# Tuning a helical minibinder against an antitoxin

One arginine on the target, an antitoxin from the Bacteroidota/Chlorobiota group, meets the starting binder in several ways at once: through a salt bridge, side-chain packing and a hydrogen bond to the backbone. The surrounding site is mostly helical, and the 76-residue binder lays its second helix across it, flanked by helices 1 and 4.

Target sequence: MNPDIKTWLYDILQSINEIDSYYVDRPRIFADYQNDIMIKRAIERNIEIIGEAVNRILKEDKDFQINNARQIIGTRNRIIHGYDRVSDDMIWSIVINHLPKLKIEVEQLLGE

Starting binder: SEIEELIKEAFRIAREMEDEEEAEEAQDFIIDLYVLADENEEEVESLLRRFLENPGALSELMKELEKLEEREEERQ

Structure prediction before any mutation:
């Protein structure tokens, strides 16, 4: 595997694990997410890192297979260009529905 | 903006769906529209309004989204 792509896959995994760490002792509840500005900013930061890493992987290898890459990159782009263009629902959907699948996918690619 | 209000309402409806798999598909549909909205405002608004009027048409709306995505890819 290209060593730059491998590095970016580890960046993705690290950021997903950081988000998971916020919920070790807490349930994953949308209303709680909406009302916790510190968690919202932390999750936005980690999704920004994930989206940038996915974007760099695809720039290096445009045929690299990552499920939901467009949704992840698009979410990152909205975070960068203004928070009033980012829905809490959109971020939460990525966290709940996509990040667990992405983690498994990245772990398989890395042989973990 | 009007699209952002439509997006919020669409997510509310998607979360109220009883079938978890259908709810996830609806949320993915809404996210994909939101990603395309800046360069496809009229098409995205139309699909959002049709979803709000009839969430049961999700399968048909997803096929129309695929066509919009294909046109966007051809612009590159």
């Amino acid at each position: 595997m290209n060593p730059d792509i491998k590095t970016w896959l580890y960046d993705i995994l690290q950021s997903i694990n950081e988000i998971d760490s916020y919920y070790v002792d807490r349930p994953r509840i949308f209303a709680d997410y909406q009302n916790d500005i510190m968690i919202k900013r932390a999750i936005e930061r980690n999704i920004e890192i994930i989206g940038e890493a996915v974007n760099r992987i695809l720039k290096e290898d445009k045929d690299f297979q990552i499920n939901n890459a467009r949704q992840i990159i698009g979410t990152r782009n909205r975070i960068i260009h203004g928070y009033d263009r980012v829905s809490d629902d959109m971020i939460w959907s990525i966290v709940i529905n996509h990040l667990p699948k992405l983690k498994i996918e990245v772990e398989q690619l890395l042989g973990e | 903006s009007e699209i952002e209000e439509l997006i919020k309402e669409a997510f509310r409806i998607a979360r109220e769906m009883e079938d978890e798999e259908e709810a996830e598909e609806a949320q993915d549909f809404i996210i994909d529209l939101y990603v395309l909205a800046d360069e496809n405002e009229e098409e995205v608004e139309s699909l959002l309004r049709r979803f709000l009027e009839n969430p049961g048409a999700l399968s048909e709306l997803m096929k129309e989204l695929e066509k919009l995505e294909e046109r966007e890819e051809e612009r590159q």

Every structure and effect described here comes from computational prediction, with no binding measured. Each candidate makes substitutions in the best binder so far, the incumbent, and is compared with it.

## Helix 1 opposite target Phe30 and Asp89

Relative to the starting incumbent, R15F seems to leave predicted complex formation unaffected. Binder Arg15 rests against target Phe30 and forms a salt bridge with target Asp89. Phenylalanine gives up the charge pair but lies against both residues, so ring packing may compensate. A tie leaves the incumbent in place.

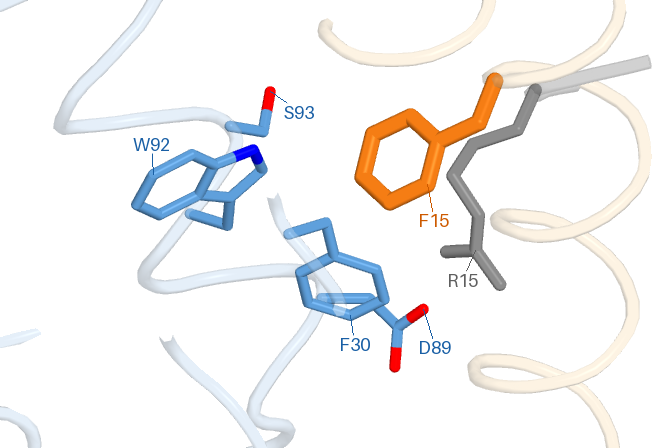
R15F, with the old side chain in gray, the new one in orange and target Phe30, Asp89, Trp92 and Ser93 in blue. The close-ups each come from a single predicted structure, whose polar contacts are dashed; the text goes by what most predictions agree on, which may be fewer bonds.

The binder with R15H is predicted to roughly match the incumbent and is not adopted. Histidine makes no lasting contact with the target, while binder Ile7 and Tyr34 gain packing against target Val86. Arginine's contacts therefore appear replaceable in this background.

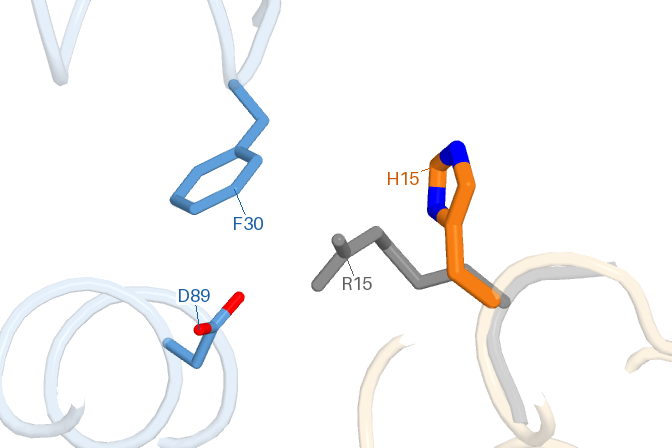
R15H beside target Phe30 and Asp89.

For R15L, the computed verdict is destabilizing for binding, and Arg15 stays. The binder cannot be placed reliably, so there are no new contacts to interpret. Loss of charge alone is an unlikely cause, since phenylalanine and histidine also lack the salt bridge.

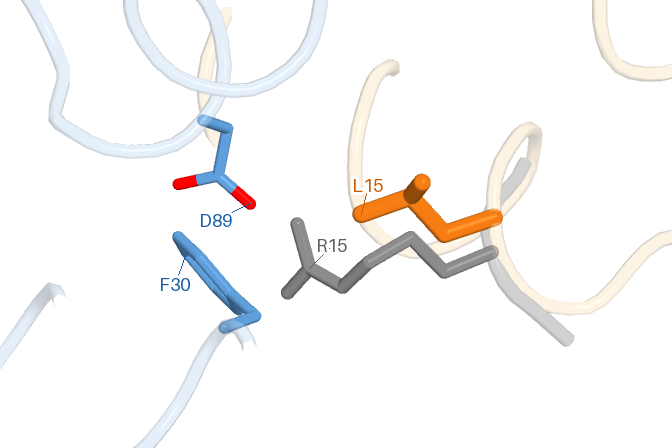
R15L with target Phe30 and Asp89.

## The polar face of helix 2

Put simply, Q27I+D32S is expected to make the binder stick about as before. Binder Gln27 hydrogen-bonds to target Ser93 and Asn97, which isoleucine only grazes. Serine at binder position 32 preserves aspartate's hydrogen bond to target Gln71. The pair is tolerated, though its separate effects are unknown, and neither substitution is kept.

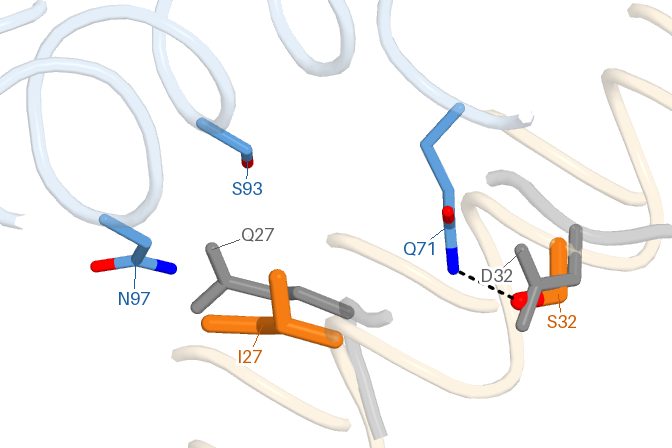
Q27I+D32S with target Gln71, Ser93 and Asn97.

## The flanking helices

Incorporating E4Q is predicted to boost affinity, and this candidate becomes the incumbent. Both side chains merely brush target Asp84 and Arg85, so direct contacts do not explain the gain, although removing a negative charge near that aspartate may help. Farther away, target Arg70 switches its salt bridge from binder Glu73 to binder Asp32.

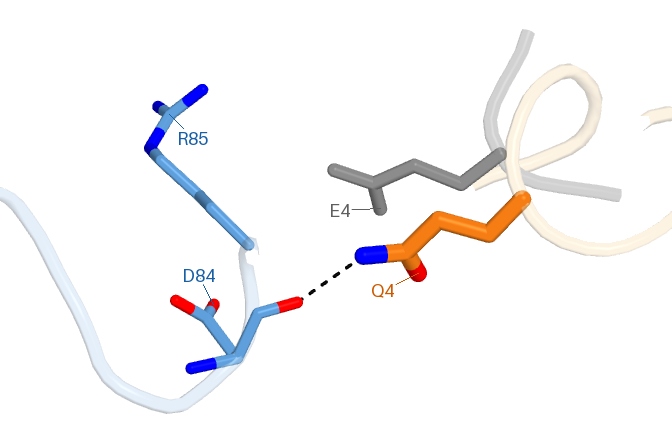
E4Q near target Asp84 and Arg85.

Relative to the new incumbent, R15N+E69D seems to strongly disfavor complex formation in the model and is dropped. Binder Arg15 and Glu69 pair with target Asp89 and Arg70, respectively. Shorter side chains may fail to reach these partners, but the modelled arrangement is too uncertain to confirm that, and neither substitution can be blamed alone.

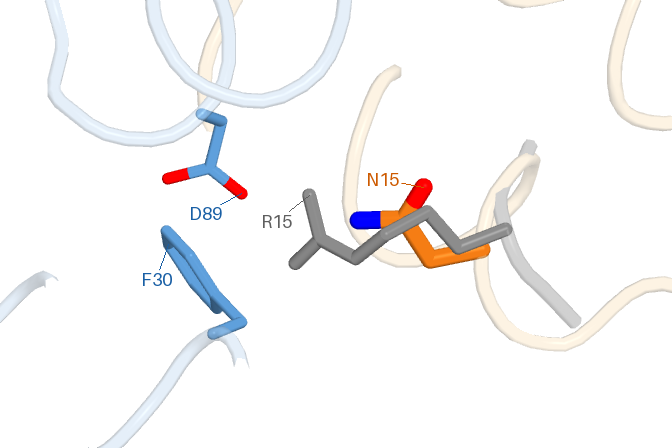
The R15N substitution with target Phe30 and Asp89.

## Helix 2 and its neighbors along the site

The binder with D28L underperforms the incumbent in predicted binding. Binder Asp28 hydrogen-bonds to target His98 and touches target Gln71, whereas leucine only leans on the histidine. Helix 1 gains contacts, but these apparently do not repay the loss of a polar partner. Asp28 is retained.

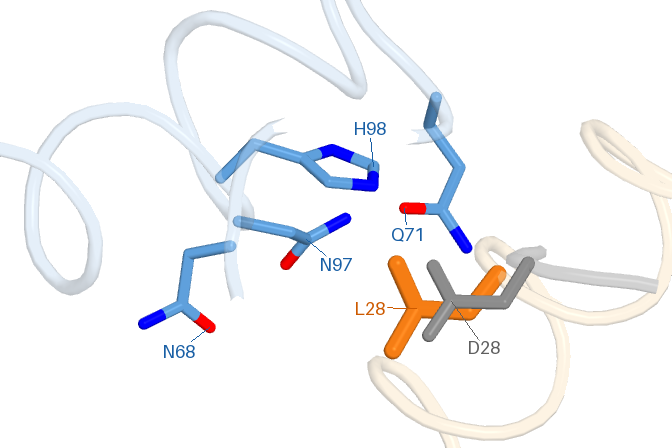
D28L among target Asn68, Gln71, Asn97 and His98.

The verdict on E24Q is a predicted destabilization of binding, so it too is set aside. Like glutamate, glutamine lies against target Asn97, but it cannot form the salt bridge to target Lys101. It probably sacrifices a charge pair while offering little in return.

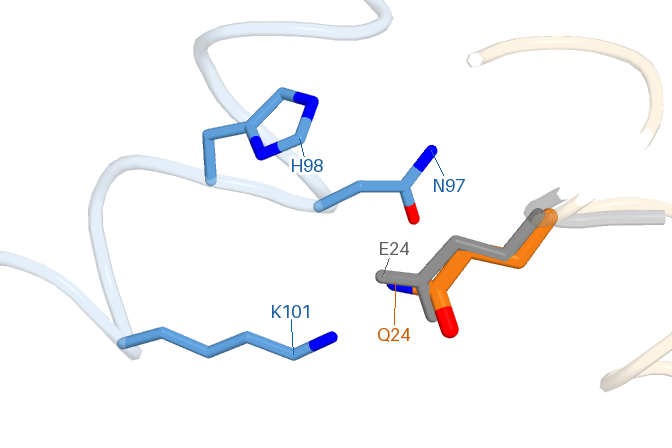
E24Q with target Asn97, His98 and Lys101.

In plain terms, E24I+V35I is expected to make the binder stick far more tightly, and both substitutions enter the incumbent. Binder Ile24 also forgoes the bridge to target Lys101, but its branched hydrocarbon may fit against target Asn97 better than glutamine does. Binder Ile35 adds bulk over target Gly74, where the absence of a side chain leaves room. Helix 1 also gains contacts with target Arg85 and Val86. This candidate alone cannot divide the credit.

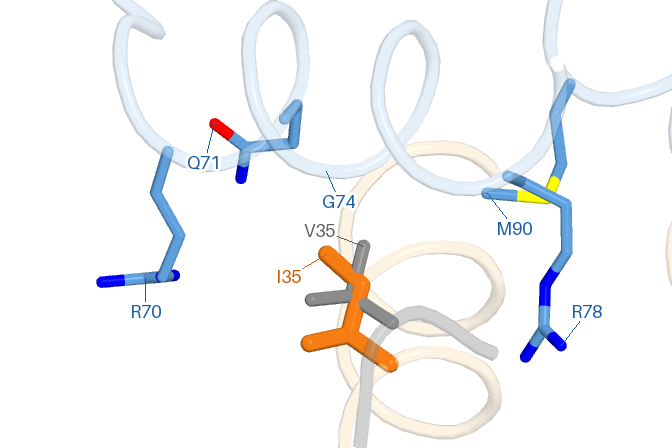
The V35I substitution with target Arg70, Gln71, Gly74, Arg78 and Met90.

Incorporating R15F+I24E is predicted to reduce affinity sharply, so the incumbent stands. Binder Phe15 keeps the packing against target Phe30 and Asp89 but loses the salt bridge. Binder Glu24 recovers its bridge to target Lys101, while the recent helix 1 contacts disappear. Because R15F alone is neutral in the starting binder, losing Ile24 is the likelier cause, though the background has changed. A restored salt bridge need not pay off, since exposed charges are already well satisfied by water.

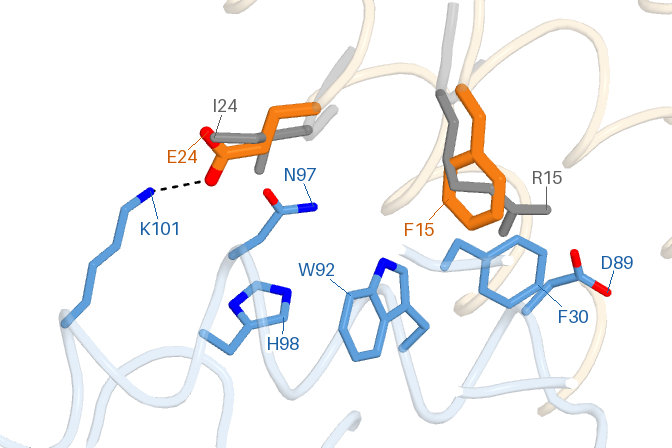
R15F+I24E with target Phe30, Asp89, Trp92, Asn97, His98 and Lys101.

Compared with the incumbent, I31L+Y34L appears to greatly disfavor the modelled complex and is discarded. Leucine at binder position 31 keeps isoleucine's contacts with target Gln71 and Met90. Binder Tyr34, however, spans target Arg78, Asp84, Val86 and Met90, hydrogen-bonding to the aspartate and, through its backbone, to the arginine. Leucine there reaches only the methionine. This points to the lost tyrosine, without excluding a cost from the altered branching at position 31.

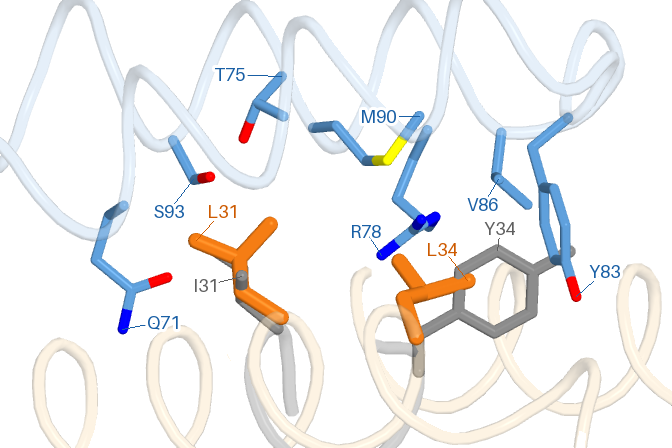
I31L+Y34L with target Gln71, Thr75, Arg78, Tyr83, Val86, Met90 and Ser93.

## Helix 4 and the target's arginines

The binder with E69W is predicted to outbind the incumbent and replaces it. Glutamate's salt bridge to target Arg70 gives way to tryptophan packing, and binder Glu66 takes up a bridge to the same arginine. A broad aromatic ring suits arginine's flat, positively charged end, so the gain may come from adding packing while a neighbor supplies the charge.

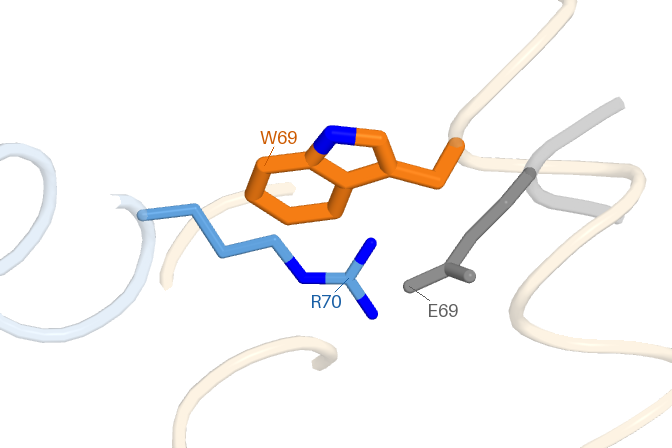
E69W beside target Arg70.

For K63A, the computed verdict is neutral for binding, and the lysine is kept. Neither side chain makes a persistent contact with the target, which is consistent with a position outside the interface.

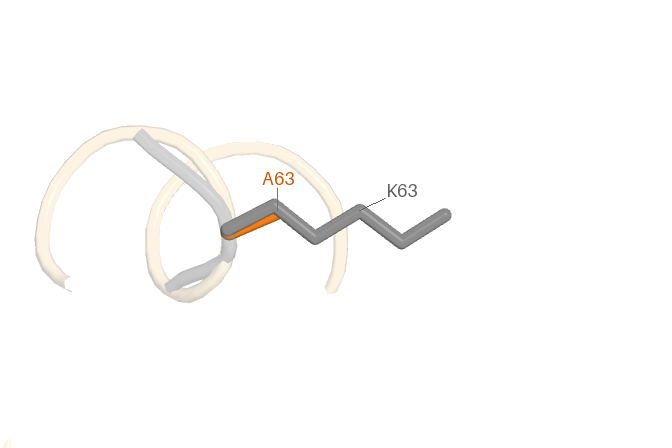
K63A, with no target residue close enough to be drawn.

Put simply, D38Q+W69E is expected to make the binder stick much less tightly, and it is not carried forward. Binder Asp38 forms salt bridges with target Arg78 and Arg85, whereas glutamine scarcely reaches the former. Binder Tyr34 also loses its hydrogen bonds to those residues. W69E trades packing on target Arg70 for the old salt bridge, undoing an earlier gain, so the whole decline cannot be assigned to D38Q.

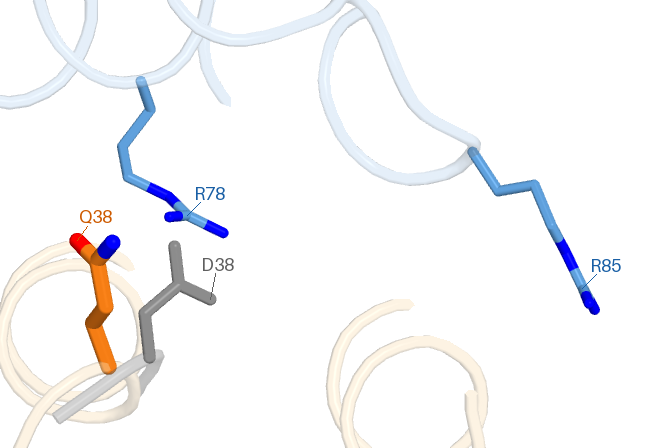
The D38Q substitution with target Arg78 and Arg85.

Incorporating D32N is predicted to reduce affinity, so Asp32 remains. Asparagine still touches target Gln71 but loses both the hydrogen bond to it and the salt bridge to target Arg70. The serine tolerated earlier keeps that hydrogen bond, in a background with no such bridge to lose. Either interaction could therefore account for the decline.

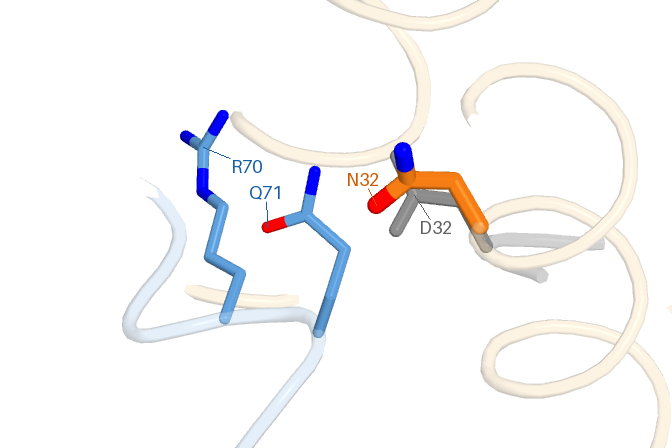
D32N with target Arg70 and Gln71.

## Around target Ser93

Relative to the incumbent, R15F+W69M seems to disfavor predicted complex formation and is not kept. Binder Arg15 now hydrogen-bonds to target Ser93 and the backbone of target Asp89, in addition to its salt bridge. Phenylalanine retains only the packing. Binder Met69 still meets target Arg70, but without an aromatic face. Either change could contribute.

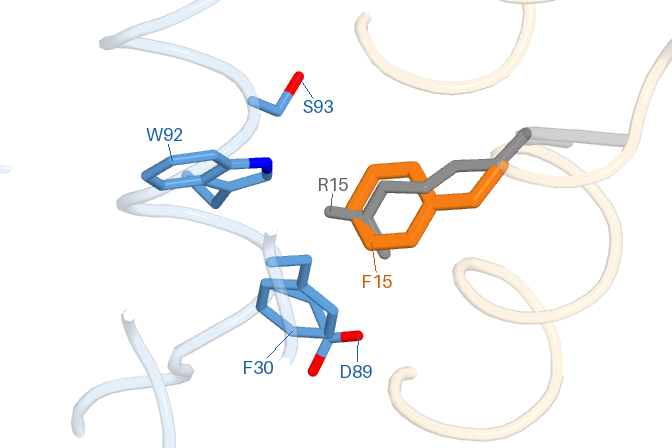
The R15F substitution with target Phe30, Asp89, Trp92 and Ser93.

The binder with Q27H falls short of the incumbent in computed binding, and Gln27 stays. Histidine rests on target Ser93 without glutamine's hydrogen bonds to target Ser93 and Asn97, and binder Arg15 loses some contact with target Asp89. Isoleucine also lacks those bonds yet is tolerated alongside D32S, so the ring's shape or its effect on Arg15 may matter more than the bonds themselves.

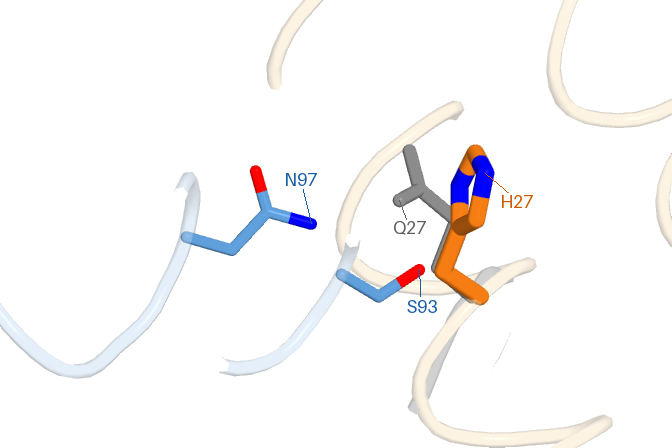
Q27H with target Ser93 and Asn97.

## The whole interface

The best design carries E4Q+E24I+V35I+E69W. It has a confidently modelled interface and is predicted to bind far better than the starting binder.

Final binder: SEIQELIKEAFRIAREMEDEEEAIEAQDFIIDLYILADENEEEVESLLRRFLENPGALSELMKELEKLWEREEERQ

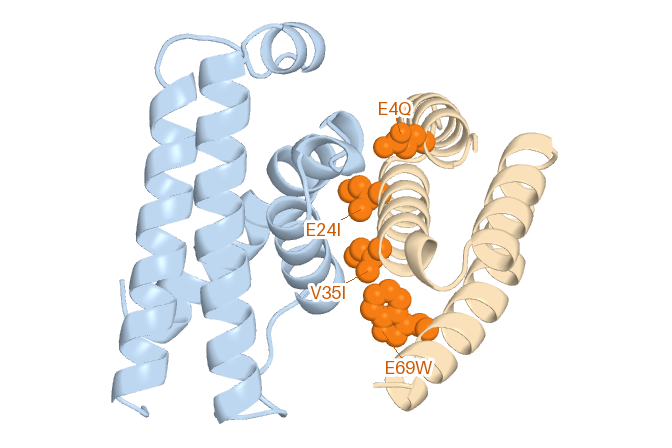
The final complex, with the target in pale blue, the binder in pale orange and the side chains that differ from the start as orange spheres.

For this target, the predictions favor a nonpolar center bordered by specific polar partners. Binder Phe11, Ile31, Tyr34 and Ile35 gather around target Met90, with Ile35 also covering target Gly74 and Tyr34 extending to target Arg78. At binder position 24, isoleucine against target Asn97 is favored, at least in combination with Ile35.

Around that center, the predictions favor aspartates at binder positions 28, 32 and 38: the first for target His98, the second for target Arg70 and Gln71, and the third, less certainly, for target Arg78 and Arg85. They also favor binder Trp69 against target Arg70, binder Gln27 beside target Ser93 and Asn97, and neutral glutamine at binder position 4. Arginine suits binder position 15, although phenylalanine and histidine match it in the starting background.

The predictions argue against leucine at binder position 15 or 28, glutamine at 24, histidine at 27 and asparagine at 32. Paired substitutions also suggest avoiding a smaller side chain in place of binder Tyr34 or a neutral one in place of binder Asp38.